Mutations in a nanobody against a CYTH domain-containing protein

The target is a CYTH domain-containing protein from Lactococcus fujiensis: MHTRQEEEIMKDWNEITVMLKMTKSEAIAQLLKMGYQHEITYLIQDYYYLPSTADLSKDTLDLLNDMVLIRKFNESVKLTIKRKKYDSDGSIISQTNTDLPVENFIKAEQFLKELGYTRVMEIYDEAYIVNKDGLGFAVENVNNGDWLMLEIEENEFYPQIKDLKAKLDESGLHYDDSDYFVKKAQLVYNQHMKNI

The starting nanobody, numbered sequentially along its chain, is: EVQLVESGGGVVQPGGSLRLSCVASRITDDLLFMAWYRQTPGNQRDWLATILGGTYINYADSVKGRFTVSRDNAKNTVYLQMNSLRPEDTALYYCRDGFGRYWGQGTLVTVSS

The two are predicted to dock like this:
């Protein structure tokens, strides 16, 4: 029997993300059975760009911090720069976004192209949000079913990663327990690089 | 950090209307969804409505048709329009960000005959 020794450090917020080992409909049915209720469903389309000067030998997580995104959500389009820092176990320490709303996707992309940026991947994330007693689960269908993930963020009542893991186990969902900090953009990028 | 302040609660007669406001320190993130809850003493908070962006809206069955949620991003404000109020709507009303990292302190609605 192996017990992971948990080290707690100061972080902006705590979250876990796991790969589900079940279908989207099975996961939703299980959460509804456990008393969660559908709160909202949304779709985000992210387009990732790297500068021509990027050092492609860098680790993928570092390379992701060199990227600029164009995000389409609802009727809005924005340029986004994300800065993420990770702990040694893969958990997030901090994340900040610098966002610039733009009126036109085509012109925003042309602007990046003229700066020497090239689109390297796209991520479509359909998120089905359920809630029970203030705790939310996001069932994320990524790139039309290529990956099904579950994300849980801290809230007022469950502020620590150990609390989030306990609630995940309570849910009865089937998931891959080898990685609680699945990084959607890393997976998609690495898949694209394998196909080149 | 997000700070949330509810206002607009008060005393109304059955059948009356109230409009609640929730002013947030930041609603510039389109992914930050906002929700309304209510709580009576000794009970858990009940979800009422959620709004994300301008077009994603959902309601609990108990308030559908009587309550309307809306937002004004220029004012960083989310509204709950409550119509046809009943005594059982008497509660402390809260707004909540995203997954519930931040809650307001609540605004009291009393519906009494």
């Amino acid at each position: 029997m192996h017990t992971r020794q948990e080290e707690e450090i100061m972080k902006d917020w705590n979250e876990i993300t796991v790969m589900l080992k079940m279908t989207k409909s099975e996961a939703i049915a299980q959460l509804l059975k456990m008393g969660y209720q559908h709160e909202i469903t949304y779709l985000i389309q992210d387009y990732y760009y790297l500068p021509s000067t990027a050092d492609l030998s860098k680790d993928t997580l570092d390379l992701l911090n060199d990227m600029v995104l164009i995000r389409k959500f609802n009727e809005s389009v924005k340029l986004t720069i994300k800065r993420k820092k990770y702990d040694s176990d893969g958990s997030i320490i901090s994340q900040t976004n610098t966002d610039l709303p733009v009126e036109n996707f085509i012109k925003a992309e042309q602007f990046l192209k003229e700066l020497g940026y090239t689109r390297v991947m796209e991520i479509y994330d359909e998120a089905y949000i359920v809630n029970k007693d203030g705790l939310g689960f996001a069932v994320e269908n990524v790139n039309n079913g290529d990956w099904l993930m579950l994300e849980i963020e801290e809230n007022e009542f469950y502020p620590q990663i150990k609390d989030l893991k306990a609630k995940l186990d309570e849910s009865g969902l089937h998931y891959d327990d080898s990685d609680y900090f699945v990084k959607k953009a890393q997976l998609v990028y690495n898949q694209h690089m394998k196909n080149i | 950090e997000v700070q949330l302040v509810e206002s607009g609660g008060g005393v109304v007669q059955p059948g009356g209307s109230l409009r609640l406001s929730c002013v947030a320190s930041r609603i510039t993130d389109d992914l930050l969804f906002m929700a309304w809850y209510r709580q009576t003493p000794g009970n858990q908070r009940d979800w009422l409505a959620t709004i994300l962006g301008g077009t994603y809206i959902n309601y609990a069955d108990s308030v559908k048709g009587r309550f309307t949620v809306s937002r004004d991003n220029a004012k960083n404000t989310v509204y709950l329009q409550m119509n046809s109020l009943r005594p059982e709507d008497t509660a402390l009303y809260y707004c909540r960000d995203g997954f519930g990292r931040y809650w307001g302190q609540g605004t009291l609605v009393t519906v009494s005959s």

Every structure and effect described here is a prediction, and none comes from measurement.

The first round makes L52N in CDR2, which is predicted to diminish binding sharply. The leucine rests against target Y42 and F73, whereas asparagine only grazes target I40, F73 and N74. A polar amide is probably a poor partner for this hydrophobic patch. The starting design remains the current lead.

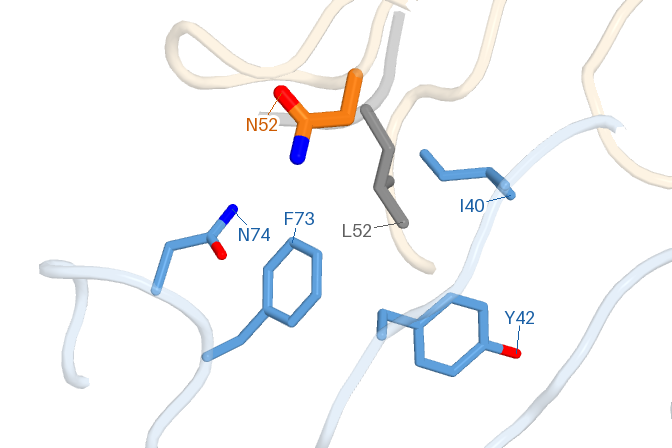
L52N near target I40, Y42, F73 and N74, with the old side chain in gray, the new one in orange and target residues in blue. Only one of the repeated predictions is pictured each time, with dashes for its possible hydrogen bonds; the discussion ignores those that don't recur across predictions.

L32R, in CDR1, is predicted to boost binding and becomes the current lead. Neither side chain holds a steady contact with the target in this comparison, so the contacts do not explain the gain.

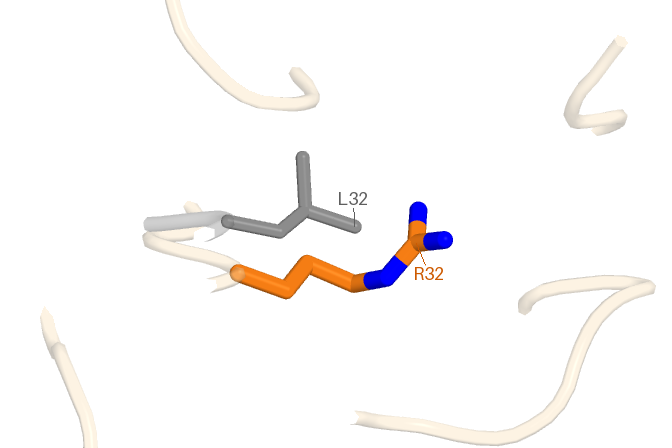
L32R, with no target residue close enough to be drawn.

Y56L, in CDR2, is predicted to be neutral and is not kept. Tyrosine spreads over target I40, T41, Y42, F73 and N74. Leucine gives up T41 and Y42, while binder L52 picks up I40. The aromatic ring and its hydroxyl seem dispensable.

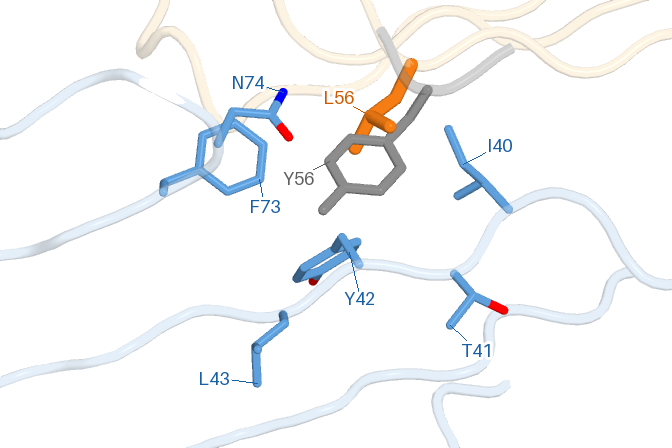
Y56L beside target I40, T41, Y42, L43, F73 and N74.

The next round tries R96L in CDR3, which is expected to hurt considerably. Arginine forms a salt bridge with target E39, and leucine finds no lasting partner. A backbone hydrogen bond between binder G100 and target E156 also disappears. Losing the positive charge opposite E39 is the likely cause, and the current lead keeps R96.

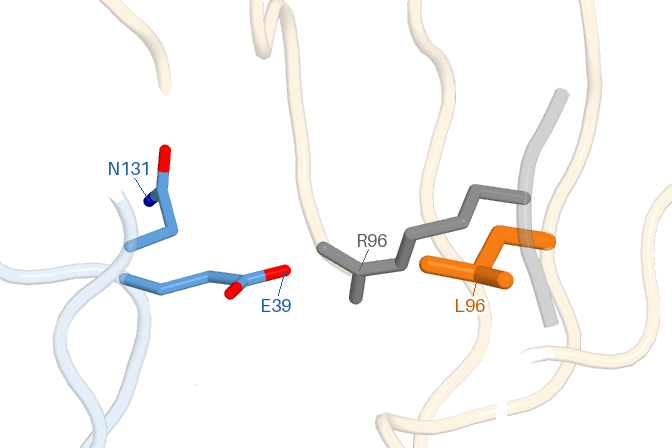
R96L with target E39 and N131.

F33P+L52V+Y56L is predicted to be beneficial, and all three mutations enter the current lead. In CDR1, proline gives up the phenylalanine's contact with target I129 and only brushes target Y42. In CDR2, V52 and L56 both sit against target I40, Y42 and F73, a sensible match of aliphatic side chains to a nonpolar surface. Binder Y37 gains a hydrogen bond to target E39, while binder N58 loses one to the backbone of target H38. Y56L was neutral alone, which suggests the other mutations are needed, but their shares cannot be separated.

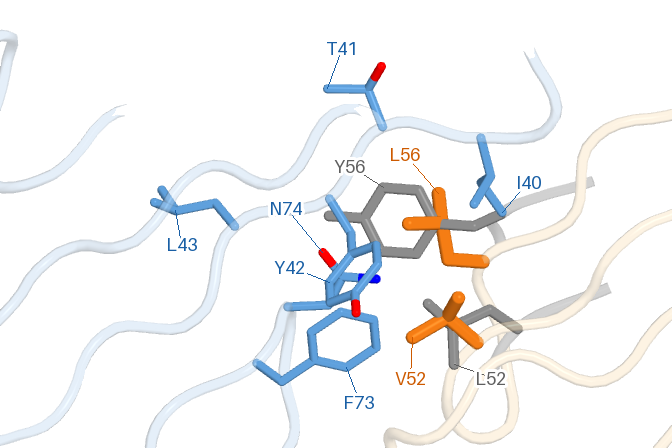
Y56L and L52V with target I40, T41, Y42, L43, F73 and N74.

For L31N+R32H+I57V, the prediction is no real change in binding, so the current lead stands. L31 lies against target I44 and F73, and asparagine trades that for hydrogen bonds to target R71 and K78. R32, which in the current lead forms a salt bridge with target E153, becomes a histidine that hardly reaches it. Position 57 skims target I40 either way, and binder D29 gains a salt bridge with target K78. The new polar contacts may offset what is lost.

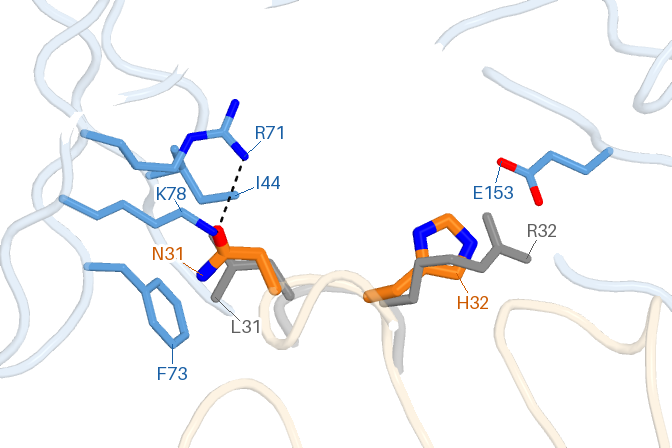
L31N and R32H with target I44, R71, F73, K78 and E153.

G53Q, in CDR2, is expected neither to help nor to hurt, and it is set aside. Glycine makes only glancing contact with target F73, while glutamine leans on that ring and hydrogen-bonds to target S76. Binder D29 again pairs with target K78, and binder N58 leaves target I40. There is room for a side chain here, but the added contacts bring no net predicted benefit.

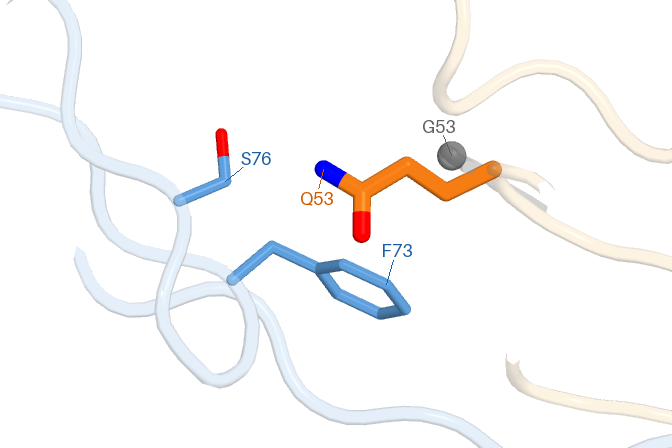
G53Q next to target F73 and S76.

D29N, in CDR1, is predicted to be neutral and is not adopted. The aspartate hydrogen-bonds to target N97 but lies near the like charge of target D99. Asparagine removes that repulsion and keeps only faint contact with target R71 and N97, so the two effects may cancel.

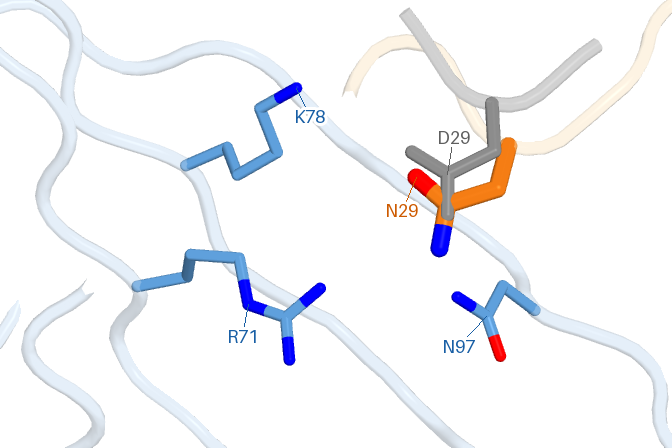
D29N near target R71, K78 and N97.

F99L, in CDR3, is expected to help and joins the current lead. Phenylalanine contacts target I129, G136, A138 and E153, with a backbone-to-backbone hydrogen bond to G136. Leucine keeps all of this, adds target F137, and gains a hydrogen bond from its backbone to E153. Binder P33 also settles against target Y42. The smaller hydrophobic side chain may let the loop sit closer to the target's strands.

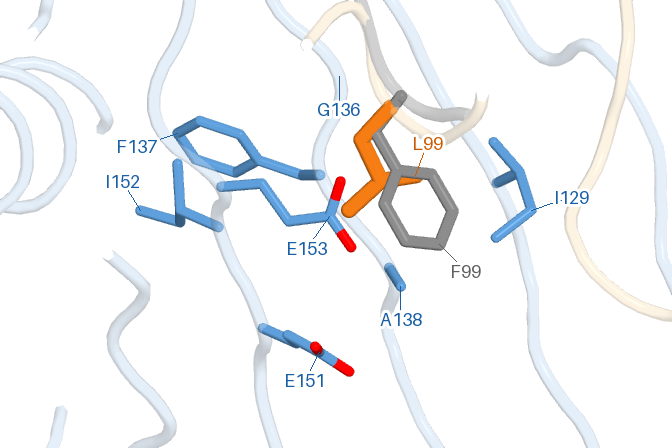
F99L among target I129, G136, F137, A138, E151, I152 and E153.

With T50E, in CDR2, binding is predicted to diminish steeply. Threonine hydrogen-bonds to target E39 and touches target I40. Glutamate still reaches both, but replaces the hydrogen bond with a negative charge beside E39, and binder W47 loses contact with target Q37. Repulsion between the carboxylates is the likely problem, and T50 stays.

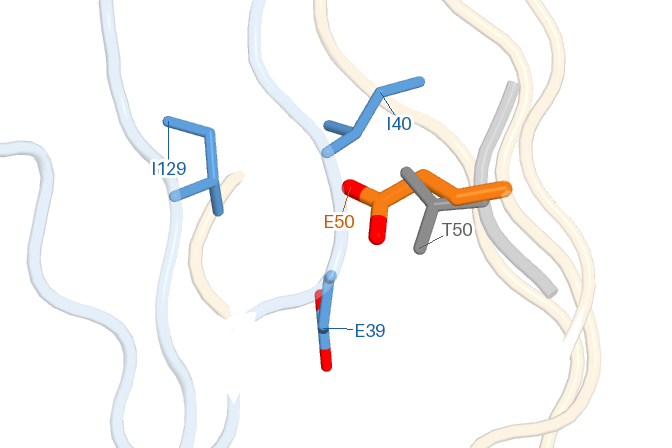
T50E with target E39, I40 and I129.

G53P+L56W+Y102G is predicted to be strongly deleterious and is dropped. Proline, like glycine, scarcely meets target F73. Tryptophan keeps the leucine's partners and extends to target L43 and N74, but binder V52 loses F73. In CDR3, removing Y102 ends a slight contact with target D12. Crowding by tryptophan or backbone strain from proline could be responsible, though no mutation here is tested alone.

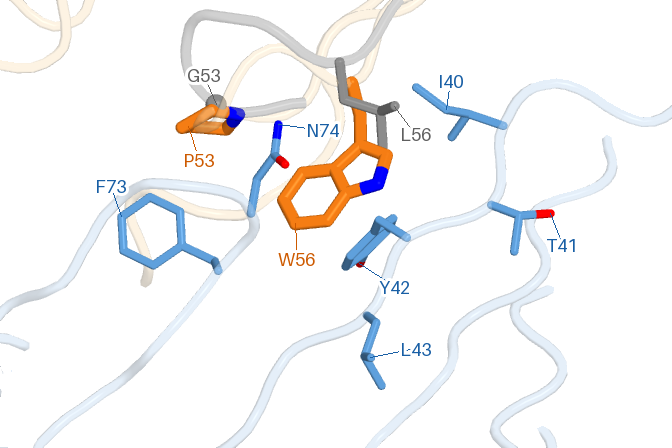
L56W and G53P with target I40, T41, Y42, L43, F73 and N74.

R101K, in CDR3, is predicted to leave binding about the same, and the arginine is retained. Both side chains lie along target W13. Lysine loses the salt bridge with target E153 and touches target E154 instead, while binder R45 gains a salt bridge with target E156. Either long, basic side chain appears to suit this acidic stretch.

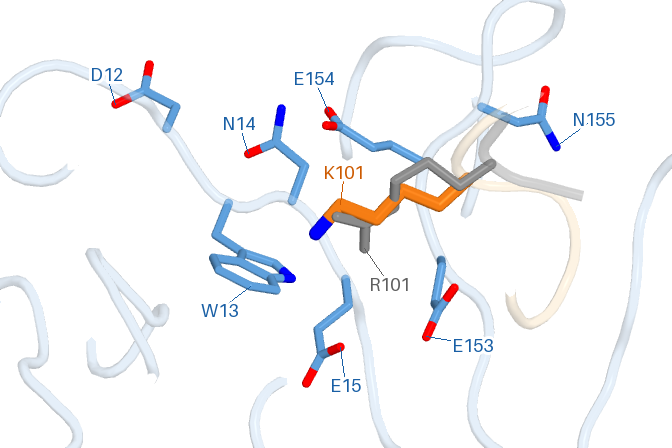
R101K near target D12, W13, N14, E15, E153, E154 and N155.

L31I, in CDR1, is predicted to be neutral, leaving the current lead unchanged. Leucine and isoleucine both contact target I44, R71 and F73, so the branching of the side chain seems to matter little.

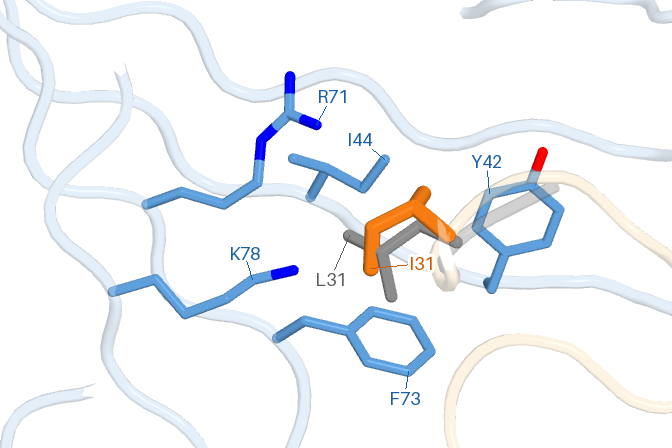
L31I with target Y42, I44, R71, F73 and K78.

L31Y+R32K+R96E is expected to hurt a great deal and is not carried forward. Tyrosine keeps the leucine's contacts, reaches target K78 and hydrogen-bonds to target S76. Lysine preserves the salt bridge with target E153. E96, however, faces target E39 with a like charge where there was a salt bridge, and binder Y37 loses its hydrogen bonds to target E39 and N131. The charge reversal is the main suspect given R96L, although it is not isolated here.

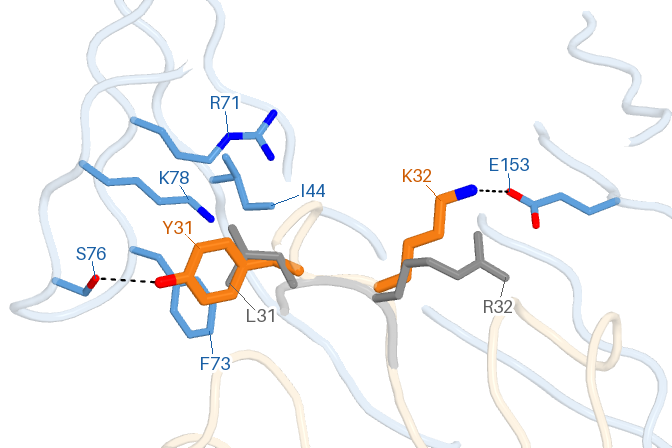
L31Y and R32K with target I44, R71, F73, S76, K78 and E153.

D29R+D30E+T55E is predicted to diminish binding, so the current lead holds. D29, which by now forms salt bridges with target R71 and K78, becomes an arginine that contacts and hydrogen-bonds to target Q95 instead. E30 keeps the aspartate's salt bridge with K78 and its closeness to target D99, and E55 in CDR2 keeps the threonine's hydrogen bond to target N74. Binder P33 loses target Y42. Since D29N was tolerated, a positive charge near R71 and K78 may matter more than the missing acid, but the blame cannot be assigned.

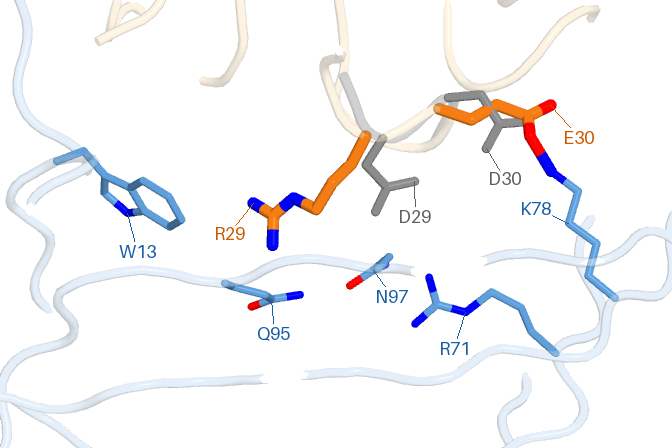
D29R and D30E with target W13, R71, K78, Q95 and N97.

The best design carries L32R+F33P+L52V+Y56L+F99L. It has a confidently modelled interface and is predicted to bind far better than the start: EVQLVESGGGVVQPGGSLRLSCVASRITDDLRPMAWYRQTPGNQRDWLATIVGGTLINYADSVKGRFTVSRDNAKNTVYLQMNSLRPEDTALYYCRDGLGRYWGQGTLVTVSS

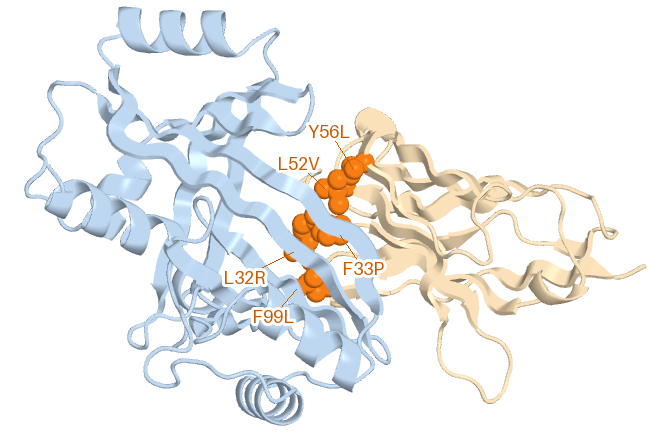
The whole final complex, with the target in pale blue, the binder in pale orange and the side chains that differ from the start as orange spheres.

The predictions favor, above all, a binder that complements target E39. That means arginine at binder position 96 and a small hydrogen-bond donor such as threonine at 50, with framework Y37 also bonding to E39. Every design that removes R96 or puts an acid at either position is predicted to be much worse.

They also favor modest hydrophobic side chains at two sites: V52 and L56, in combination with P33, against target I40, Y42 and F73, and L99 against target I129 and G136 to A138. Asparagine at 52 is one to avoid, and the combination of proline at 53, tryptophan at 56 and glycine at 102 is another.

The remaining positions look more forgiving. Arginine is preferred to leucine at binder position 32, near target E153, and arginine or lysine serves at 101 beside target W13. Position 31 accepts leucine or isoleucine, and 53 tolerates glutamine. Near target R71 and K78, position 29 takes aspartate or asparagine, while arginine there deserves caution.